# Minibinder variants against a TfoX/Sxy family protein

The target is a TfoX/Sxy family DNA transformation protein from Bacteroidota, possibly a single domain of it.

Target sequence: MNTLSNIKNIGPKTVQMLHDIGISSLEDLLQADYREIKKRLIARGIRPHLNMFYAIEMGLQNRTWHSITEQEKREIQHILGMAE

Starting binder: SIEAYLRGIDEQLARLEALAAQVPPDPQAERHLENMQRFFRKLKERFERARRRIEAGGAGGEEEEELEARERLLERRFRAGVDYLQMLADELLQ

Structure prediction before any mutation:
């Protein structure tokens, strides 16, 4: 049950937020849509910042969050329907 | 393309089955292999859904860009997942 804490860029606060919305494993996170994550967090009174999604995505790709490219940021923004 | 990614996932599932035949009977090693297989099957389902959305709604430019962005992210995740599973498979064969 600690697979989320082994993902790069994902600290204890992000792990707790994901647990609170029913995402407790790497499998859960990979199956979850980013729009659904955003929706569940907003329903709990938390408006997530794009930086959280950038960190999660780089972690799922086993990359440090500093390595994200501008193209990758745009891709995440398109998926979420969010702008900087 | 999504079809190429689906073929790649099927290849990795076949590699995992071959590795399962070589792994000594050990409950921990068996659990790792089962988790990896489940991961790839779920990844395949996600790519199949993306393909169906593109086929059903390929008219809108914004929708198409979103689906293309999802495809590129899934491609990168697939490549990272393959590397991770290869590392674990190498560790299990040690």
């Amino acid at each position: 049950m600690n697979t989320l804490s082994n993902i790069k860029n994902i600290g204890p606060k992000t792990v707790q937020m994901l647990h609170d919305i029913g995402i407790s494993s790497l499998e859960d996170l990979l199956q979850a849509d980013y729009r659904e994550i955003k929706k569940r967090l907003i329903a709990r009174g938390i408006r997530p910042h794009l930086n959280m999604f950038y960190a999660i995505e780089m972690g799922l790709q086993n990359r440090t969050w500093h390595s994200i490219t501008e193209q990758e940021k745009r891709e995440i923004q398109h998926i979420l329907g969010m702008a900087e | 393309s999504i079809e190429a990614y689906l073929r790649g996932i099927d290849e990795q599932l076949a590699r995992l089955e071959a590795l399962a035949a070589q792994v000594p009977p050990d409950p921990q090693a068996e659990r790792h292999l089962e988790n990896m297989q489940r991961f790839f099957r779920k990844l395949k389902e996600r790519f199949e859904r993306a393909r169906r959305r593109i086929e059903a709604g390929g008219a809108g430019g914004e929708e198409e860009e979103e689906l293309e962005a999802r495809e590129r992210l899934l491609e990168r995740r697939f490549r990272a997942g393959v590397d991770y599973l290869q590392m674990l498979a190498d560790e299990l064969l040690q």

All structures and binding effects described here are predicted by computation rather than measured in a laboratory.

## Helix 3 near target Tyr34 and Leu60

The first variant, p.Arg77Asp, replaces a binder arginine that hydrogen-bonds to target Tyr34, forms a salt bridge with Glu57 and rests against Leu60. It is predicted to bind worse than the starting design, which remains the template for further mutations. The variant cannot be placed reliably on the target. Aspartate probably lacks both the reach and the positive charge this site favors.

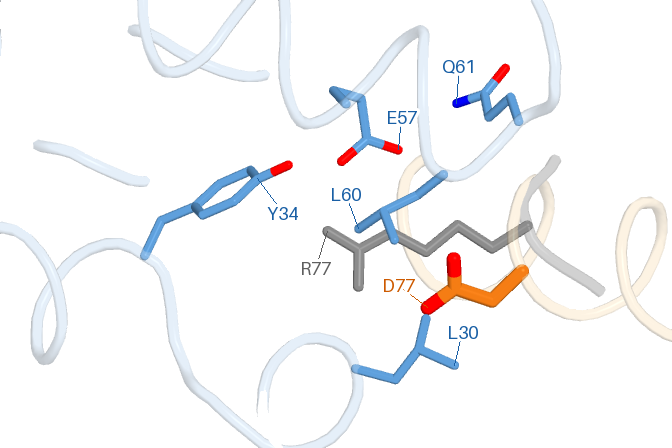
Binder p.Arg77Asp overlaid on the earlier pose near target Tyr34, Glu57 and Leu60, with the old side chain gray, the new one orange and target residues blue. In every panel, a dashed line is a polar contact in that particular model; the description keeps to bonds found in a majority of the models.

In p.Glu65Ser+p.Arg77Tyr, the same arginine changes along with binder Glu65, which grazes target His78. This variant is expected to be a weaker binder. Its placement is also uncertain. Tyrosine supplies bulk without arginine's charge, a plausible cause, although the two mutations cannot be separated.

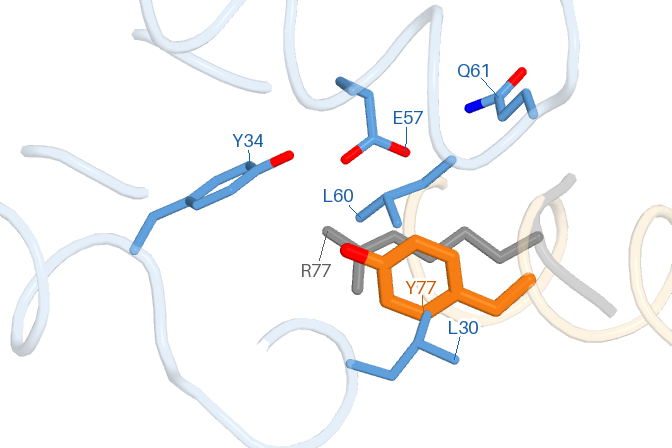
Binder p.Arg77Tyr overlaid on the earlier pose near target Tyr34, Glu57 and Leu60.

The mutation p.Asp83Arg alters a helix 3 residue with no persistent target contact. The variant is predicted to bind far better and becomes the template. Arg83 hydrogen-bonds to the backbone of target Leu60, likely because it is long and donates hydrogen bonds, unlike aspartate. The pose also shifts: binder His32, Asn35 and Met36 engage target Glu27, while binder Arg46 and Arg70 lose their salt bridges to Asp33. The gain may owe much to this rearrangement.

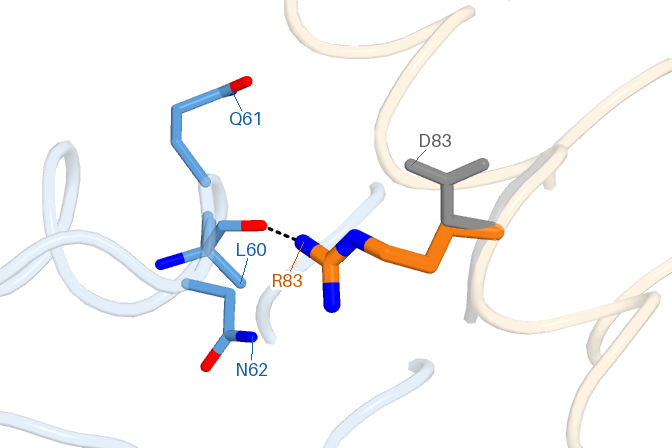
Binder p.Asp83Arg near target Leu60, Gln61 and Asn62, with the old binder overlaid on the new pose.

Binder Tyr84 lies against target Leu26 and Leu30, and p.Tyr84Gln removes its ring. The result is expected to be a weaker binder. Glutamine still touches both leucines, but a smaller, polar side chain probably covers them less effectively.

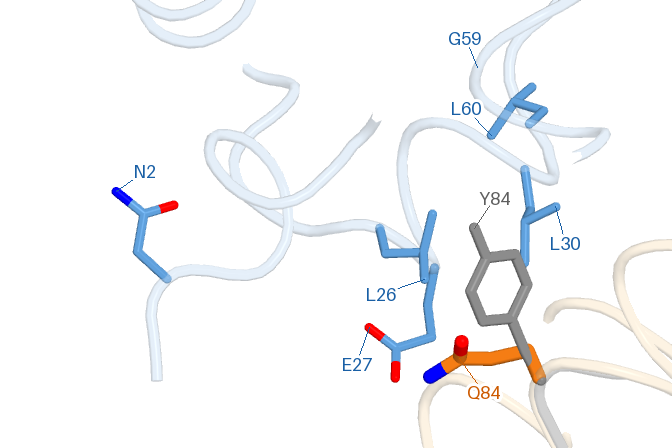
Binder p.Tyr84Gln beside target Leu26, Glu27 and Leu30.

## Around target Arg35, Glu27 and Gln31

In the template, binder Arg70 sits near the like charge of target Arg35. The variant p.Arg70Gln is predicted to bind much worse. Gln70 contacts target Ile79, and binder Arg46 loses a hydrogen bond to the Gln31 backbone. Removing the apparent repulsion is evidently not enough, and the contacts do not clearly explain so large a decline.

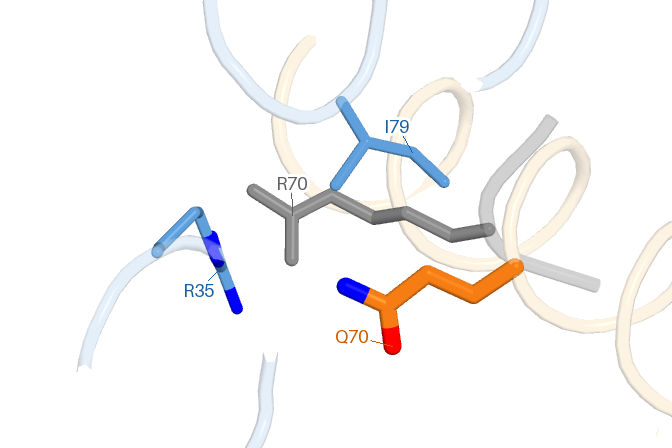
Binder p.Arg70Gln with target Arg35 and Ile79.

On helix 2, p.His32Glu replaces a histidine that touches target Met1 and hydrogen-bonds to Glu27. Binding is predicted to be worse. Glu32 loses the bond and only brushes Met1; an acid is probably a poor partner for the acidic Glu27.

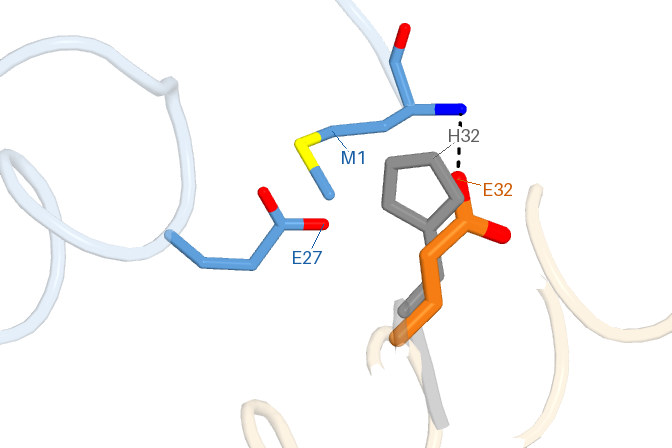
Binder p.His32Glu with target Met1 and Glu27.

Binder Arg38 makes only glancing contact with target Gln31. With p.Arg38His, predicted binding is about the same, and the template is kept. Histidine is equally peripheral, while target Leu30 gains contact with binder Met36 and loses it with Arg77. The arginine at position 38 appears to contribute little.

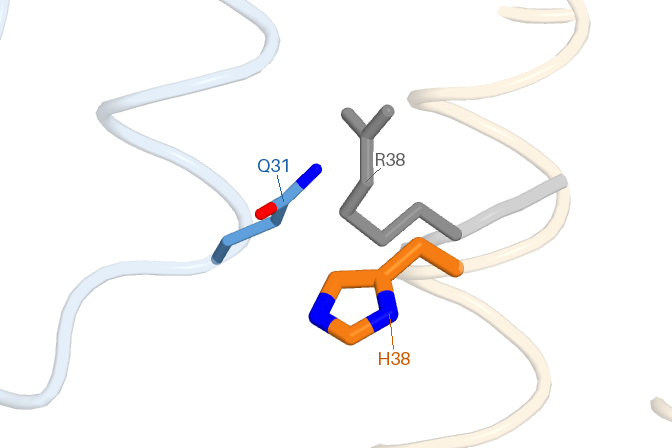
Binder p.Arg38His beside target Gln31.

The variant p.Arg70Lys again changes the arginine facing target Arg35. It is expected to bind about as well as the template and is not retained. Lysine keeps a positive charge near Arg35, so the environment is likely little altered.

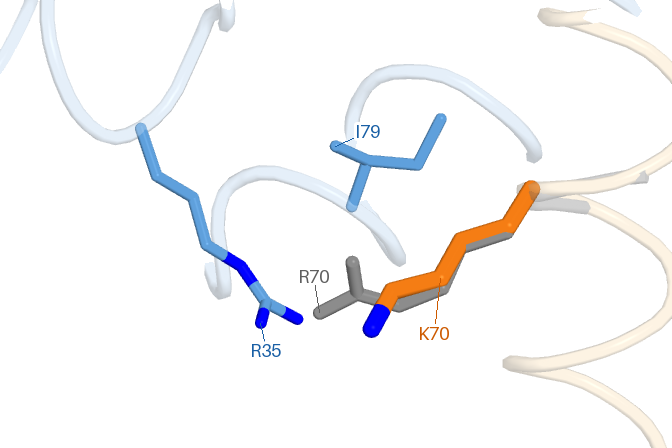
Binder p.Arg70Lys with target Arg35 and Ile79.

Reversing that charge beside target Arg35 gives p.Arg70Glu. This variant is expected to be a stronger binder and becomes the template. Glu70 forms a salt bridge with Arg35, which probably outweighs changes elsewhere: binder Arg46 loses its Gln31 backbone bond and now lies near Arg35, and Arg77 loses its packing against Leu30. Given the glutamine result, the benefit seems to require an attracting charge.

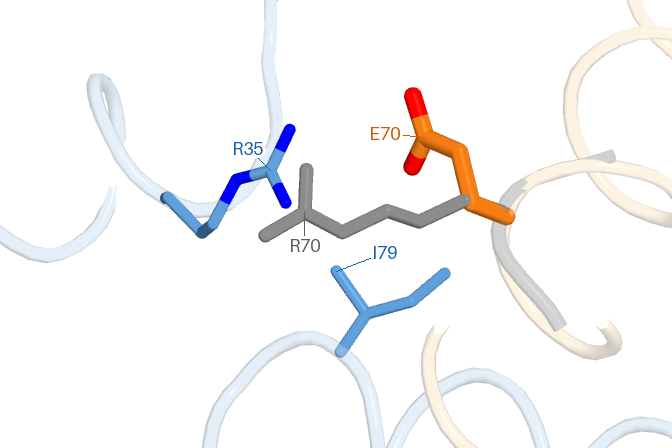
Binder p.Arg70Glu with target Arg35 and Ile79.

## Helix 3 near target His78 and Ala32

The variant p.Glu65Pro+p.Arg77Glu changes binder Glu65, now resting on target His78, and Arg77, which now hydrogen-bonds to the backbone of Leu30 and Ala32 and lies against Tyr34 and Leu60. It is predicted to bind far worse. No dependable pose emerges. Glutamate cannot donate those hydrogen bonds and proline may distort helix 3, so either mutation could be responsible.

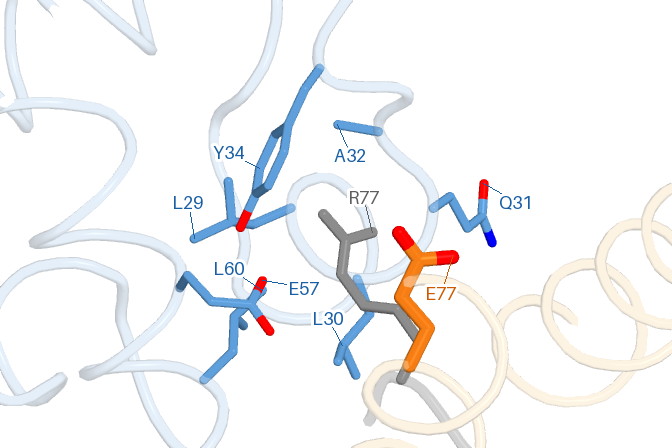
Binder p.Arg77Glu near target Leu30, Ala32, Tyr34 and Leu60.

## The rim near target Gln31 and Met1

Two helix 2 charges are reversed in p.Lys42Glu+p.Arg49Glu. Binder Lys42 only skims target Gln31, and Arg49 has no lasting target contact. The pair is predicted to bind better and is carried forward. Neither glutamate gains a partner, but binder Glu65 now hydrogen-bonds to target His78, the Arg76 backbone bonds to Gln61, and Ala80 meets Leu60. An indirect electrostatic effect is possible, and neither mutation can be credited alone.

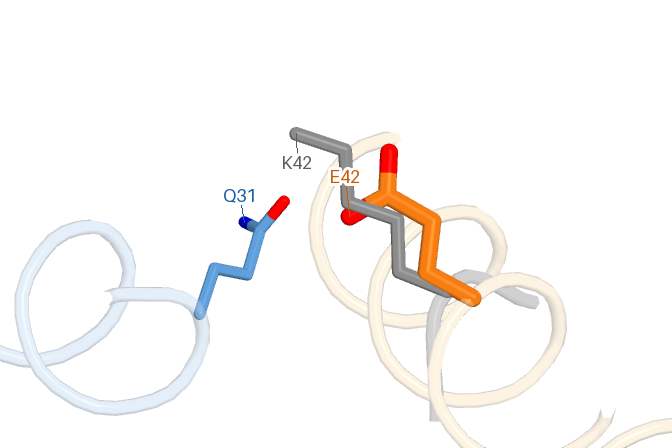
Binder p.Lys42Glu beside target Gln31.

Late in helix 3, p.Met87Ile replaces a methionine that lies against target Met1. A weaker binder is expected. Ile87 loses that contact and only grazes Asn2, suggesting that the shorter, branched side chain lacks the necessary reach.

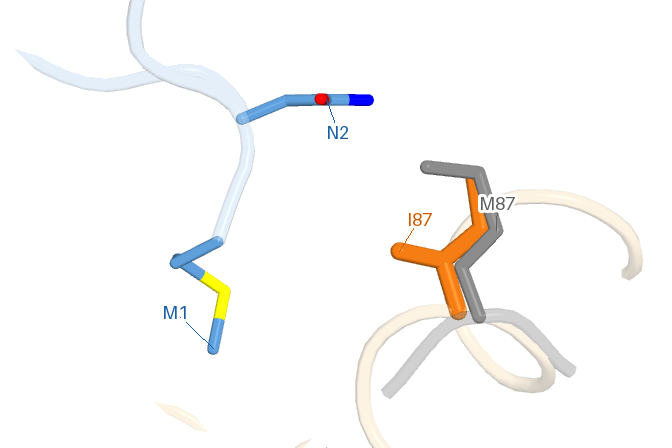
Binder p.Met87Ile with target Met1 and Asn2.

The mutation p.Arg38Glu places an acid where binder Arg38 brushes target Gln31. The variant is predicted to bind better and becomes the template. Contact with Gln31 stays marginal and does not explain the gain. Since histidine made no difference on an earlier template, negative charge may matter here, perhaps at long range or within the binder.

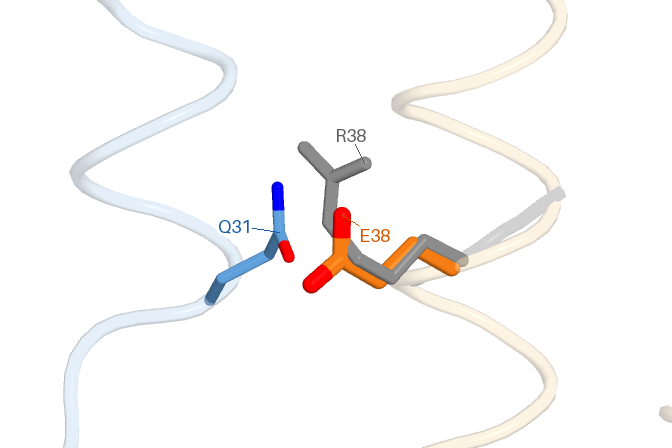
Binder p.Arg38Glu beside target Gln31.

With p.Glu38Asp, that glutamate at the edge of target Gln31 is shortened. Predicted binding is essentially unchanged, and Glu38 stays. Aspartate makes the same faint contact, consistent with charge mattering more than length at this position.

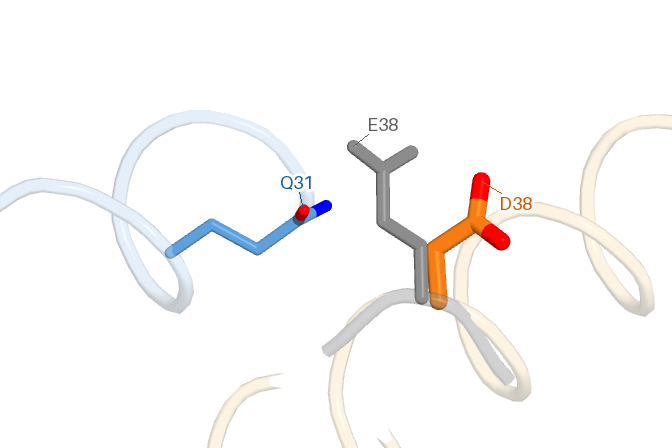
Binder p.Glu38Asp beside target Gln31.

## Helix 3 at target Glu75 and Arg35

Binder Arg72 rests against target Glu75, and p.Arg72Glu reverses its charge. The variant is expected to be a weaker binder. Glu72 of the binder keeps the contact but brings two acids together, and their repulsion is the likely cause.

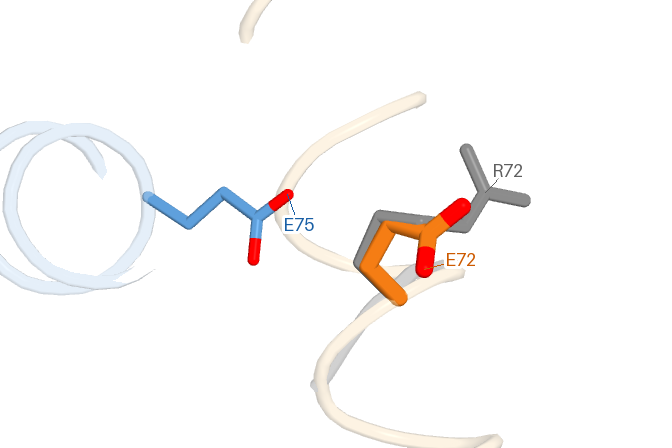
Binder p.Arg72Glu beside target Glu75.

The mutation p.Glu70Asp shortens the binder residue that forms a salt bridge with target Arg35. This variant is predicted to bind worse. The bridge persists, so the contacts alone do not account for the loss; aspartate may pair with poorer geometry, and it generally favors helices less than glutamate does.

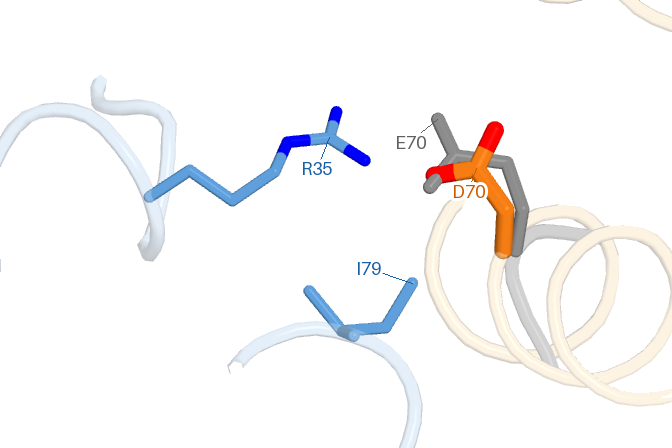
Binder p.Glu70Asp with target Arg35 and Ile79.

## Helix 2 at target Leu30

Binder Phe39 sits against target Leu30 and Gln31, and p.Phe39Tyr adds a hydroxyl to its ring. A much weaker binder is expected. Tyr39 keeps both neighbors, but contacts move elsewhere. The binder's Asn35 backbone bonds to Gln31 and Arg77 gains bonds to Tyr34 and Glu57, while His32 leaves Asn2, Leu73 leaves Tyr34, and the Arg76 backbone bond to Gln61 disappears. The hydroxyl is probably hard to accommodate in this partly nonpolar site.

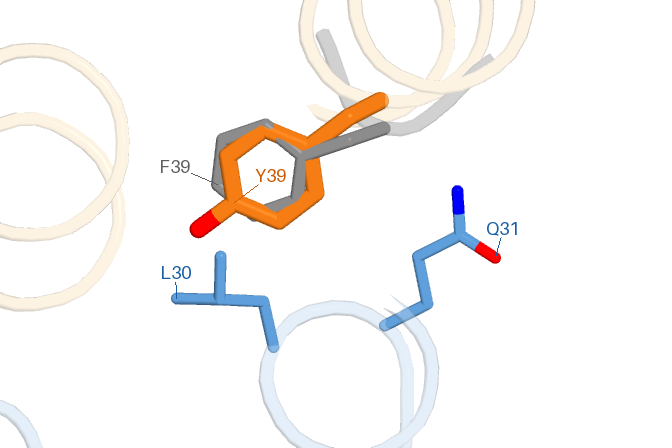
Binder p.Phe39Tyr with target Leu30 and Gln31.

## The resulting interface

The best design is p.Arg38Glu+p.Lys42Glu+p.Arg49Glu+p.Arg70Glu+p.Asp83Arg. It is predicted to bind far better than the starting design, and its interface is modelled with confidence.

Final binder: SIEAYLRGIDEQLARLEALAAQVPPDPQAERHLENMQEFFRELKERFEEARRRIEAGGAGGEEEEELEAEERLLERRFRAGVRYLQMLADELLQ

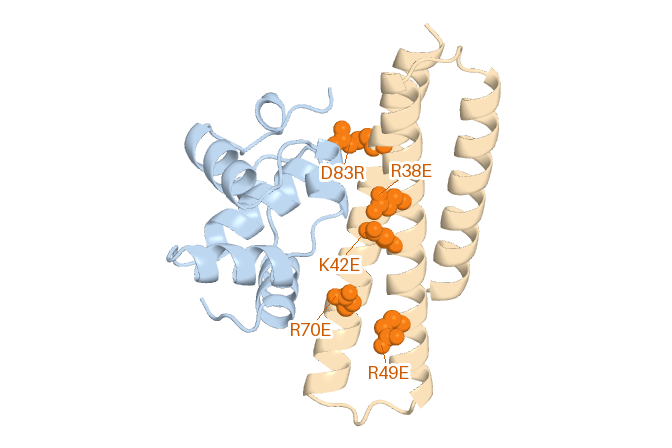
The final complex, with the target pale blue, the binder pale orange and side chains that differ from the start shown as orange spheres.

The predictions favor nonpolar cover for target Leu26, Leu30 and Met1, supplied by binder Phe39, Tyr84 and Met87. Binder Met36 also meets Leu30, and Leu73 lies against Tyr34 and Ile79, though neither is varied here.

Around these contacts, the predictions favor long hydrogen-bond donors on helix 3: Arg77 for the backbone of target Leu30 and Ala32, and Arg83 near Leu60 and Asn62, where it packs against the latter in the final model. Acidic target residues suit donors or positive charges, with binder His32 and Asn35 at Glu27, Arg72 at Glu75, and Arg76 bridging Glu57 and Glu75. Target Arg35 is best matched by glutamate at binder position 70. The helix 2 rim favors an acid at position 38, and glutamates at 42 and 49 as a pair.

The predictions argue against acids at binder positions 32, 72 and 77, glutamine at 70 or 84, shortening Glu70, a branched replacement for Met87, and a hydroxyl on Phe39.